A binder to this site on the Stigmatella quinol monooxygenase YgiN faces a mixed surface, where nonpolar side chains from helices and strands lie among glutamates and amides. Covering the nonpolar groups is generally favorable, but burying a polar group without a hydrogen-bond partner carries a cost. The binder here is a nanobody of 125 residues. All structures described, and all gains, losses and neutral effects, are computed rather than measured.

Target sequence: MTHKVCVVVRMKTKSGGEESLLQLMRMLKEQTLQEEGVIRYEPVQSQQDPTLFFLMEEWASETVLNTHLALPHMEKVFSELQALLAAPAEISLCRAVA

Starting nanobody: QVQLQESGGGLVQAGGSLRLSCAASGGSFFLNLMGWFRQAPGKEREFVAASNLIEGSTYYADSVRGRFTISRDNAKNTVYLEMNSLKPEDTAVYYCAATFKIFPDYLDESEFQFWGQGTQVTVSS

Folding the sequences together gives this model.
């Protein structure tokens, strides 16, 4: 059974890492939007706290999201993210509100 | 690169207990599912237990339910397997396994991207 999957990710960068995370998010967005089954992939930065980023995602199915997470280049992306973040990313599996 | 390191294996008498640990490094903040498989000599590697970080769910093979407990320390990116009431049939090499995937379709080997080297558990009569 396939269902669309909504994900919100909260990321807090280390002080001074704001521009680096912004650049990584731009690159990741460009790459990810070319993938089959992505519906939405939108990183945003807080206007009140520049170290705070959110990533709003929508995927056609759980299988599509799993495939994305397991793509060969994602291990390097996750390593780079881990180096920039002050704490582990907070991942929320969400339901769209109609 | 993600690396998994098991520890805590050994020799124990039937009815005894052991605690296995698996520490993850190298991009480990994003490992969503971590768990344990085991392989006895001459048998296929089989699922034992897993912990899903995001869903908060734990999963157990029927053969170990009620005797084994999986837990996870996310700050250390370490998963533990508390094995109680051990039986000779629990004798096997125990492997830590992990994946970035969130939604396993089945809890079998194909769902896991990263594997440790294994630690021997021997349960004597």
């Amino acid at each position: 059974m396939t269902h669309k999957v909504c994900v919100v990710v909260r990321m807090k960068t280390k002080s001074g890492g704001e521009e680096s995370l912004l650049q990584l998010m731009r690159m990741l967005k460009e790459q990810t939007l070319q993938e089959e089954g992505v519906i939405r992939y939108e990183p945003v930065q807080s206007q009140q706290d520049p170290t705070l980023f959110f990533l709003m995602e929508e995927w056609a199915s759980e299988t599509v999201l799993n495939t994305h997470l397991a793509l060969p280049h994602m291990e390097k992306v996750f390593s780079e993210l881990q180096a920039l973040l002050a704490a582990p990313a907070e991942i929320s599996l969400c339901r769209a509100v109609a | 690169q993600v690396q998994l390191q098991e520890s805590g294996g050994g020799l124990v008498q039937a009815g005894g207990s052991l605690r296995l640990s698996c520490a993850a490094s190298g991009g480990s903040f994003f490992l969503n599912l971590m768990g344990w498989f085991r392989q006895a000599p001459g048998k296929e590697r089989e699922f034992v237990a897993a912990s899903n970080l995001i869903e908060g769910s734990t999963y157990y093979a029927d053969s170990v339910r009620g005797r084994f407990t999986i837990s996870r320390d996310n700050a250390k990116n370490t998963v533990y397997l508390e094995m109680n009431s051990l039986k000779p049939e629990d004798t096997a090499v125990y492997y830590c396994a992990a994946t970035f995937k969130i939604f396993p379709d089945y809890l079998d080997e194909s769902e896991f991207q990263f594997w440790g080297q294994g630690t021997q558990v021997t349960v004597s009569s």

Numbering is sequential along each chain, without an antibody scheme. Each mutant is made from and compared with the template, the best design so far, which changes only when a mutant improves on it. Swaps are always in the nanobody.

## Mutant 1: F103Y

F103, in CDR3, packs against target V5, E62 and L93, and its backbone hydrogen-bonds to target N66. F103Y is predicted to destabilize the complex. Tyrosine keeps these contacts, although nanobody I54 loses target I91. The added hydroxyl may be poorly accommodated beside a largely nonpolar patch.

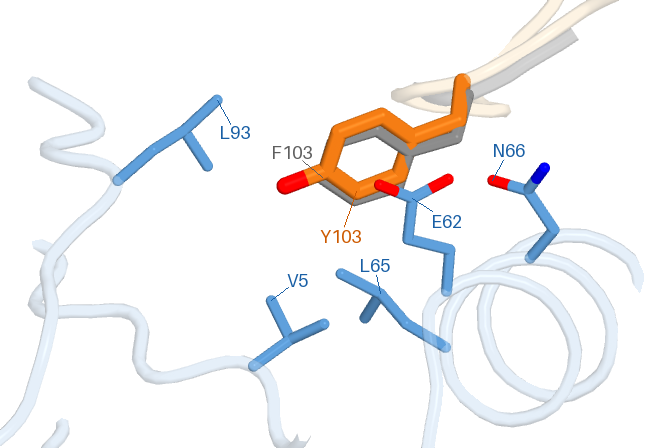
F103Y near target V5, E62, N66 and L93, with the old side chain gray, the new one orange and target residues blue. Here and below, any dashes link polar atoms that lie close in one sampled model; the text follows the consensus of the predictions, so the two can differ.

## Mutant 2: I102V

The neighboring I102 lies against target L65, L69 and L93, with another backbone hydrogen bond to N66. The prediction for I102V is a less stable complex. Valine no longer reaches L69. Nanobody F100 also loses target L69 and E75, and K101 loses A70, while nanobody Q1 gains E75. Removing one carbon appears to loosen packing along the loop.

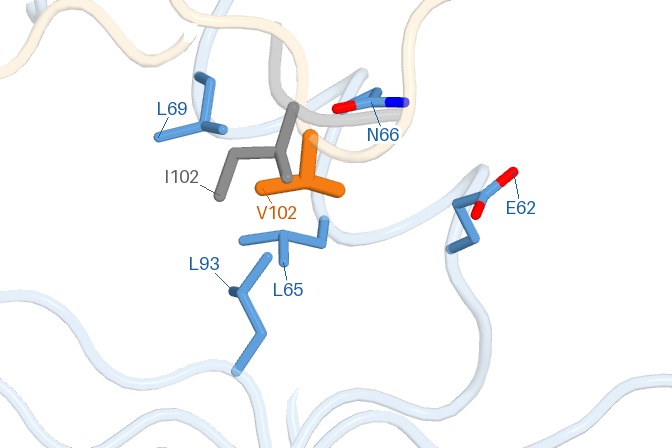
I102V among target L65, N66, L69 and L93.

## Mutant 3: F29D

In CDR1, F29 rests on target Q82, A87 and P88 and makes a backbone hydrogen bond to Q82. F29D is predicted to stabilize the complex and becomes the template. Aspartate keeps the bond and the packing on Q82 but gives up A87 and P88. Lost contacts do not explain a gain; possibly this edge position suits a small polar group better than a partly exposed ring.

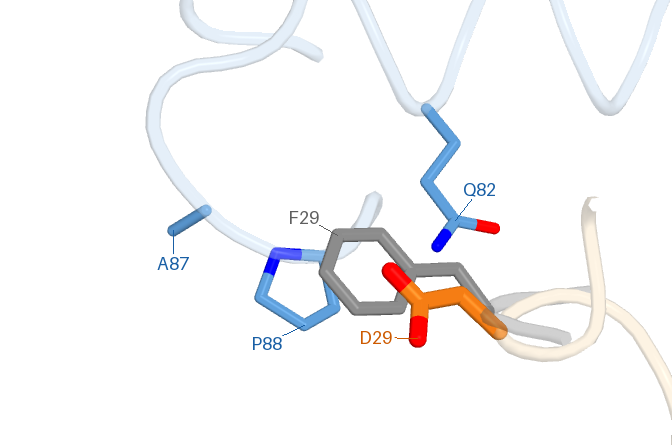
F29D beside target Q82, A87 and P88.

## Mutant 4: L33N

L33, also in CDR1, has no persistent contact with the target. L33N is predicted to make the complex more stable, so it joins F29D in the template. Asparagine makes no steady contact either, and nanobody V2 loses some packing on target E75. The benefit may be indirect, perhaps through loop conformation.

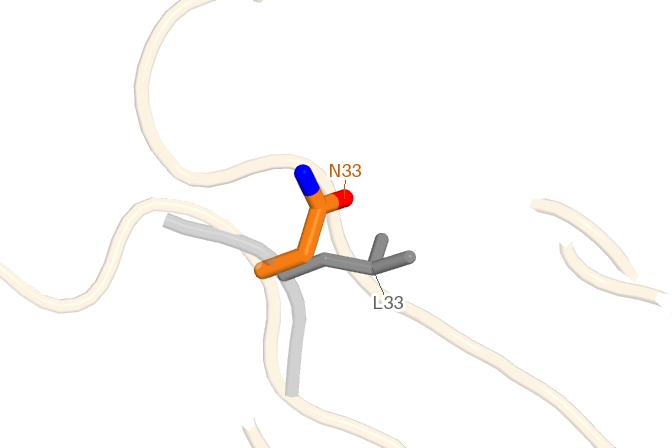
L33N, with no target residue near enough to draw.

## Mutant 5: F103T

F103T replaces the ring that spans target V5, E62 and L93 with a short, branched alcohol. Destabilization is predicted. Threonine keeps E62 and the backbone bond to N66, and adds a hydrogen bond to N66, but misses V5 and L93. Nanobody I54 also loses L93, while I102 picks up L65. The extra bond evidently fails to repay the lost nonpolar packing.

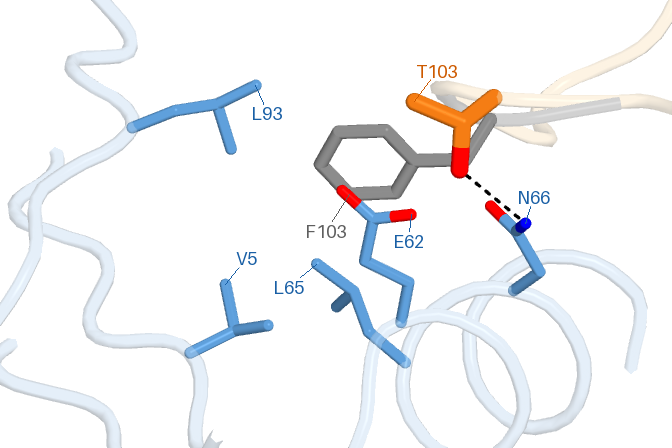
F103T with target V5, E62, N66 and L93.

## Mutant 6: S28A

S28, in CDR1, hydrogen-bonds to target Q82 through its backbone. S28A leaves predicted stability essentially unchanged and is not kept. Alanine makes the same bond, suggesting that the serine hydroxyl contributes little.

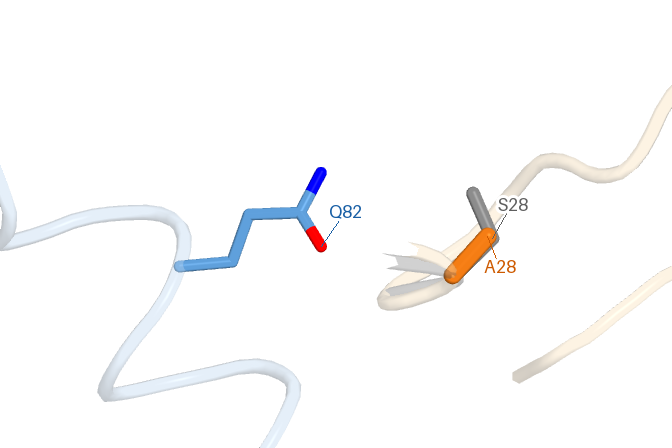
S28A next to target Q82.

## Mutant 7: D108S

D108 belongs to CDR3 but makes no lasting target contact. The computed effect of D108S is neutral. Serine likewise stays clear of the target, so the charge here seems unimportant.

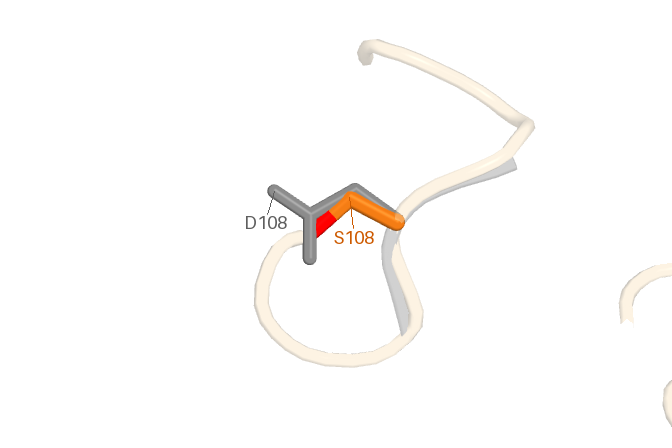
D108S, with no target residue within drawing range.

## Mutant 8: D29N

D29N removes the charge from a residue that packs on target Q82 and bonds to it through the backbone. The complex is predicted to be about as stable as before. Asparagine preserves both interactions, so the earlier gain from F29D probably does not depend on negative charge.

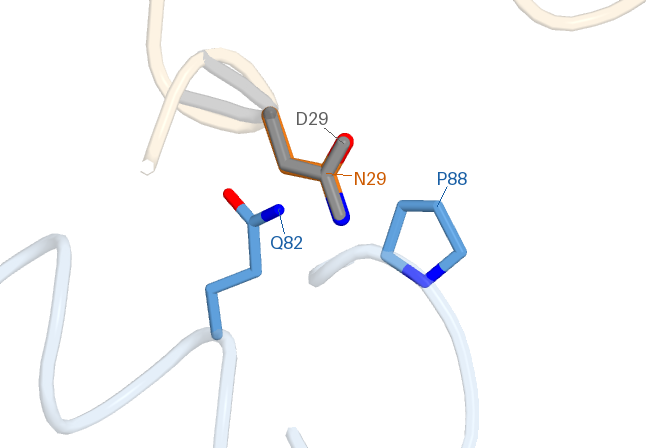
D29N near target Q82 and P88.

## Mutant 9: D29S

D29S shortens the same side chain, which lies against target Q82. No appreciable change in stability is predicted, and D29 stays in the template. Serine retains the existing interactions and adds a hydrogen bond to Q82. The small polar residues tried here appear interchangeable.

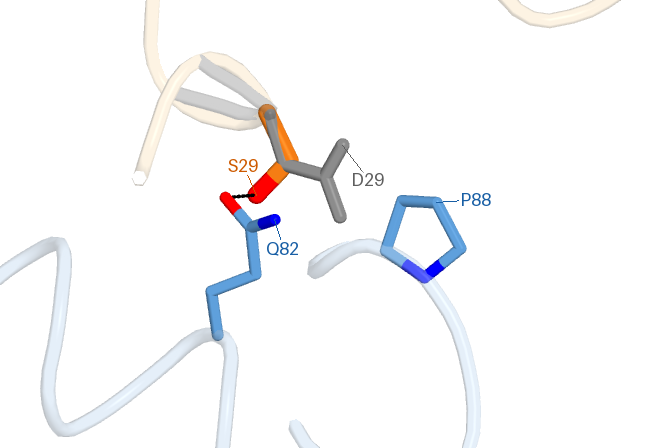
D29S near target Q82 and P88.

## Mutant 10: F103Q

F103Q puts a flexible amide in place of the ring on target V5, E62 and L93. It is predicted to destabilize the complex strongly. Glutamine only grazes E62 and N66, and the backbone bond to N66 disappears, although nanobody I102 gains L65. Losing both the packing and that bond probably contributes to the penalty.

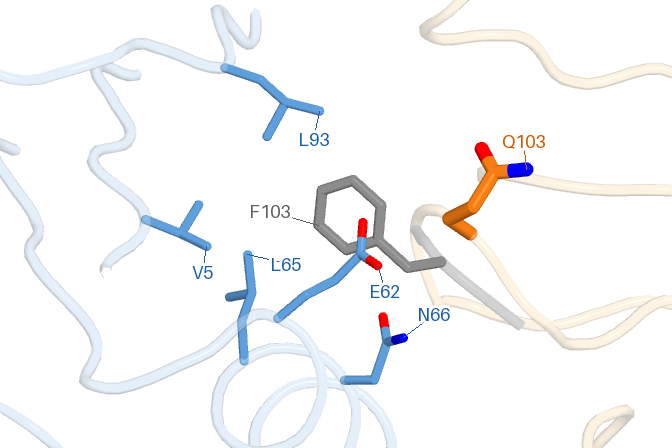
F103Q with target V5, E62, N66 and L93.

## Mutant 11: S28E

S28E introduces a longer, charged side chain where serine holds target Q82 by a backbone bond. Predicted stability is about the same. Glutamate adds a hydrogen bond to Q82, and nanobody D29 now touches target P88. An exposed hydrogen bond may gain little because water offers an equivalent partner.

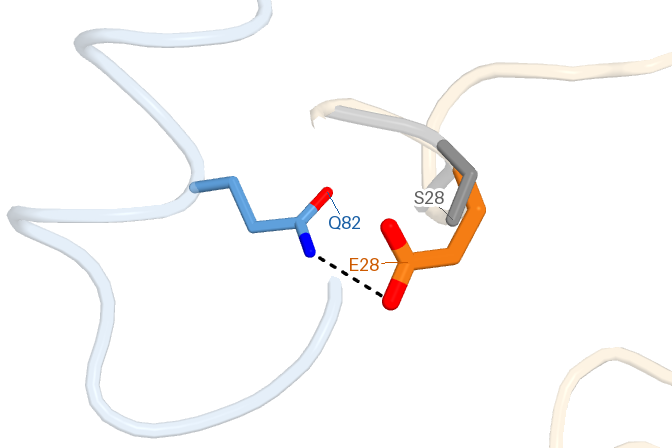
S28E next to target Q82.

## Mutant 12: F100I

F100, in CDR3, packs against target L69, E75 and F78. For F100I, the prediction is a severely destabilized complex. No reliable binding pose emerges, so new contacts cannot be assigned. Hydrophobicity alone seems insufficient, and the broad, flat ring may be needed to fit against L69 and F78.

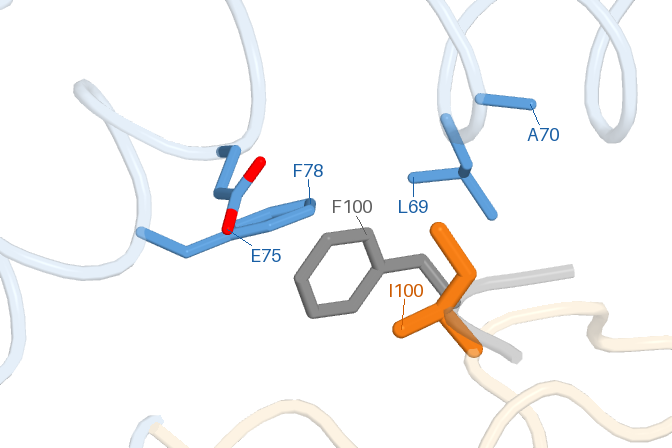
F100I with target L69, A70, E75 and F78.

## Mutant 13: S28T

S28T adds a methyl group beside the backbone bond to target Q82. The swap is predicted neither to stabilize nor to destabilize the complex appreciably. The bond persists, while nanobody D29 gains target P88 and F30 loses Q82. This again suggests that position 28 acts through its main chain.

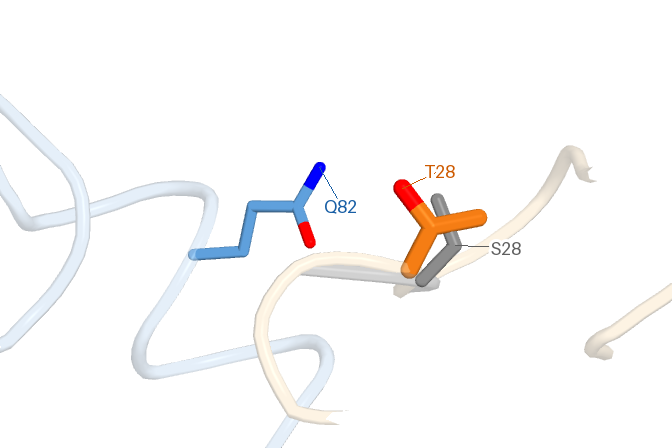
S28T next to target Q82.

## Mutant 14: F103N

F103N substitutes a short amide for the ring contacting target V5, E62 and L93. A less stable complex is predicted. Asparagine hydrogen-bonds to E62 but loses the ring's packing and the backbone bond to N66. Nanobody I102 trades target L69 for E62 and L65, and I54 loses L93. Every replacement so far is more polar than phenylalanine, consistent with a preference for a nonpolar ring, though the contacts do not clearly explain why glutamine fares worst.

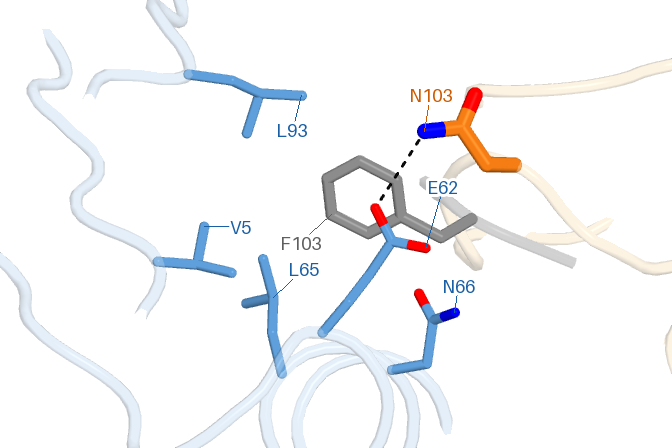
F103N with target V5, E62, N66 and L93.

## Mutant 15: F100N

F100N places a small polar group where the ring meets target L69, E75 and F78. This is predicted to destabilize the complex sharply. The model cannot dock the mutant with confidence. Asparagine presumably supplies neither the shape nor the nonpolar surface of phenylalanine.

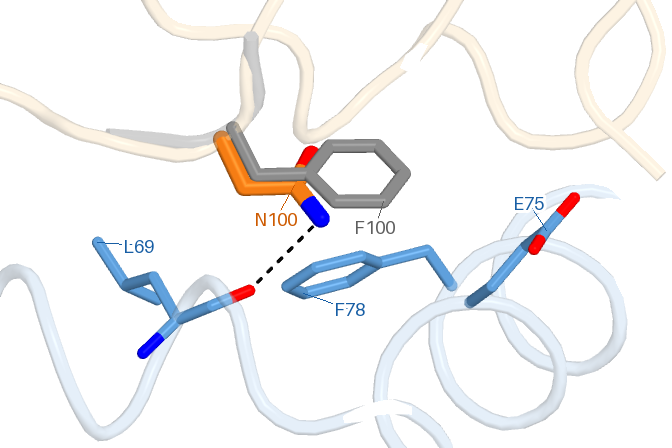
F100N with target L69, E75 and F78.

## Mutant 16: G27N

G27, in CDR1, only brushes target S79 and Q82. With G27N, computed stability hardly moves, and the template keeps glycine. Asparagine packs on target F78 and S79 and hydrogen-bonds to the backbone of E75 and S79. Nanobody G26 gains a backbone bond to Q82, but V2 loses its own to E75. The new interactions may be offset by that loss and by the cost of stripping water from the amide.

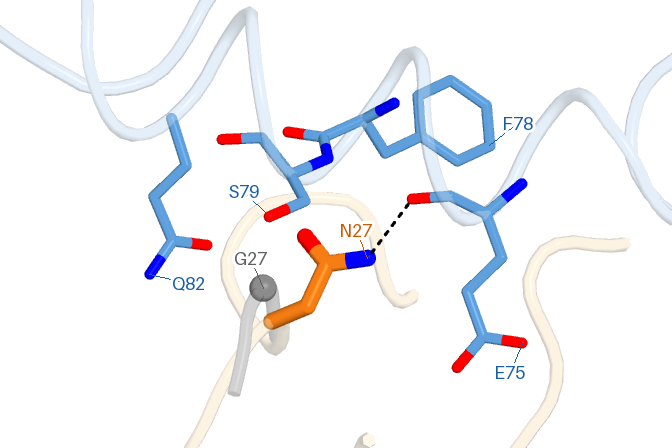
G27N beside target E75, F78, S79 and Q82.

## Mutant 17: F100K

F100K brings a positive charge to the position that contacts target L69, E75 and F78. A large destabilization is predicted, and the binding pose is uncertain. Lysine could in principle pair with E75, but nothing indicates that it does. As with isoleucine and asparagine, the missing ring is the likely cause.

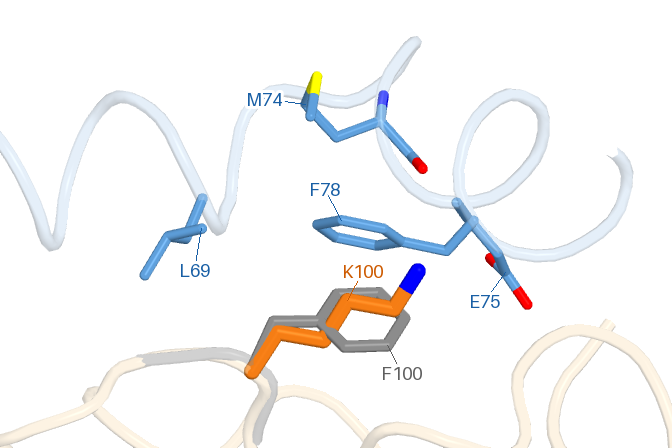
F100K laid onto the template's pose, with target L69, M74, E75 and F78.

## Mutant 18: N32V

N32, in CDR1, makes only glancing contact with target L69 and I91. N32V is predicted to be neutral and is not adopted. Valine finds no steady target contact, while nanobody V2 gains packing on E75 and F30 loses Q82. The position seems too peripheral for added hydrophobicity to help.

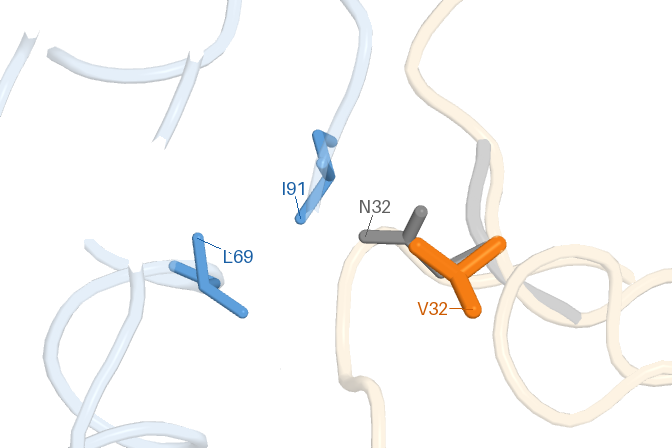
N32V near target L69 and I91.

## Resulting design and site preferences

The best design overall is F29D/L33N. It is predicted to form a much more stable complex than the starting nanobody, with a confidently modelled interface.

Final sequence: QVQLQESGGGLVQAGGSLRLSCAASGGSDFLNNMGWFRQAPGKEREFVAASNLIEGSTYYADSVRGRFTISRDNAKNTVYLEMNSLKPEDTAVYYCAATFKIFPDYLDESEFQFWGQGTQVTVSS

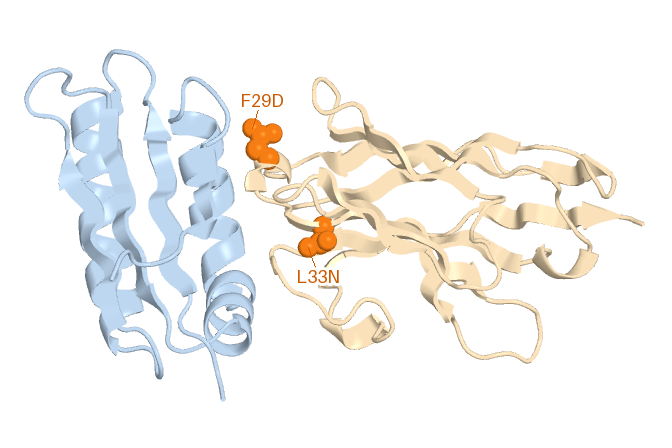
The final complex, with the target pale blue, the nanobody pale orange and the side chains of D29 and N33 as orange spheres.

The predictions favor a nonpolar CDR3 core: phenylalanine at 100 against target L69 and F78, isoleucine at 102 against L69 and L93, and phenylalanine at 103 against V5, E62 and L93. Backbone bonds from nanobody 102 and 103 to target N66 accompany this packing. Nanobody F30, on target F78, L81, Q82 and A89, and I54, on I91 and L93, extend the nonpolar surface, though neither is tested by a swap.

At the rim, target Q82 is held by the backbone of nanobody positions 28 and 29. Position 28 tolerates varied side chains, and 29 does better with a small polar residue than with phenylalanine. Asparagine is preferred to leucine at 33, without steady target contact. The predictions argue against replacing F100, shortening I102 or adding polarity at 103, and they give no appreciable reward for extra hydrogen bonds at the rim.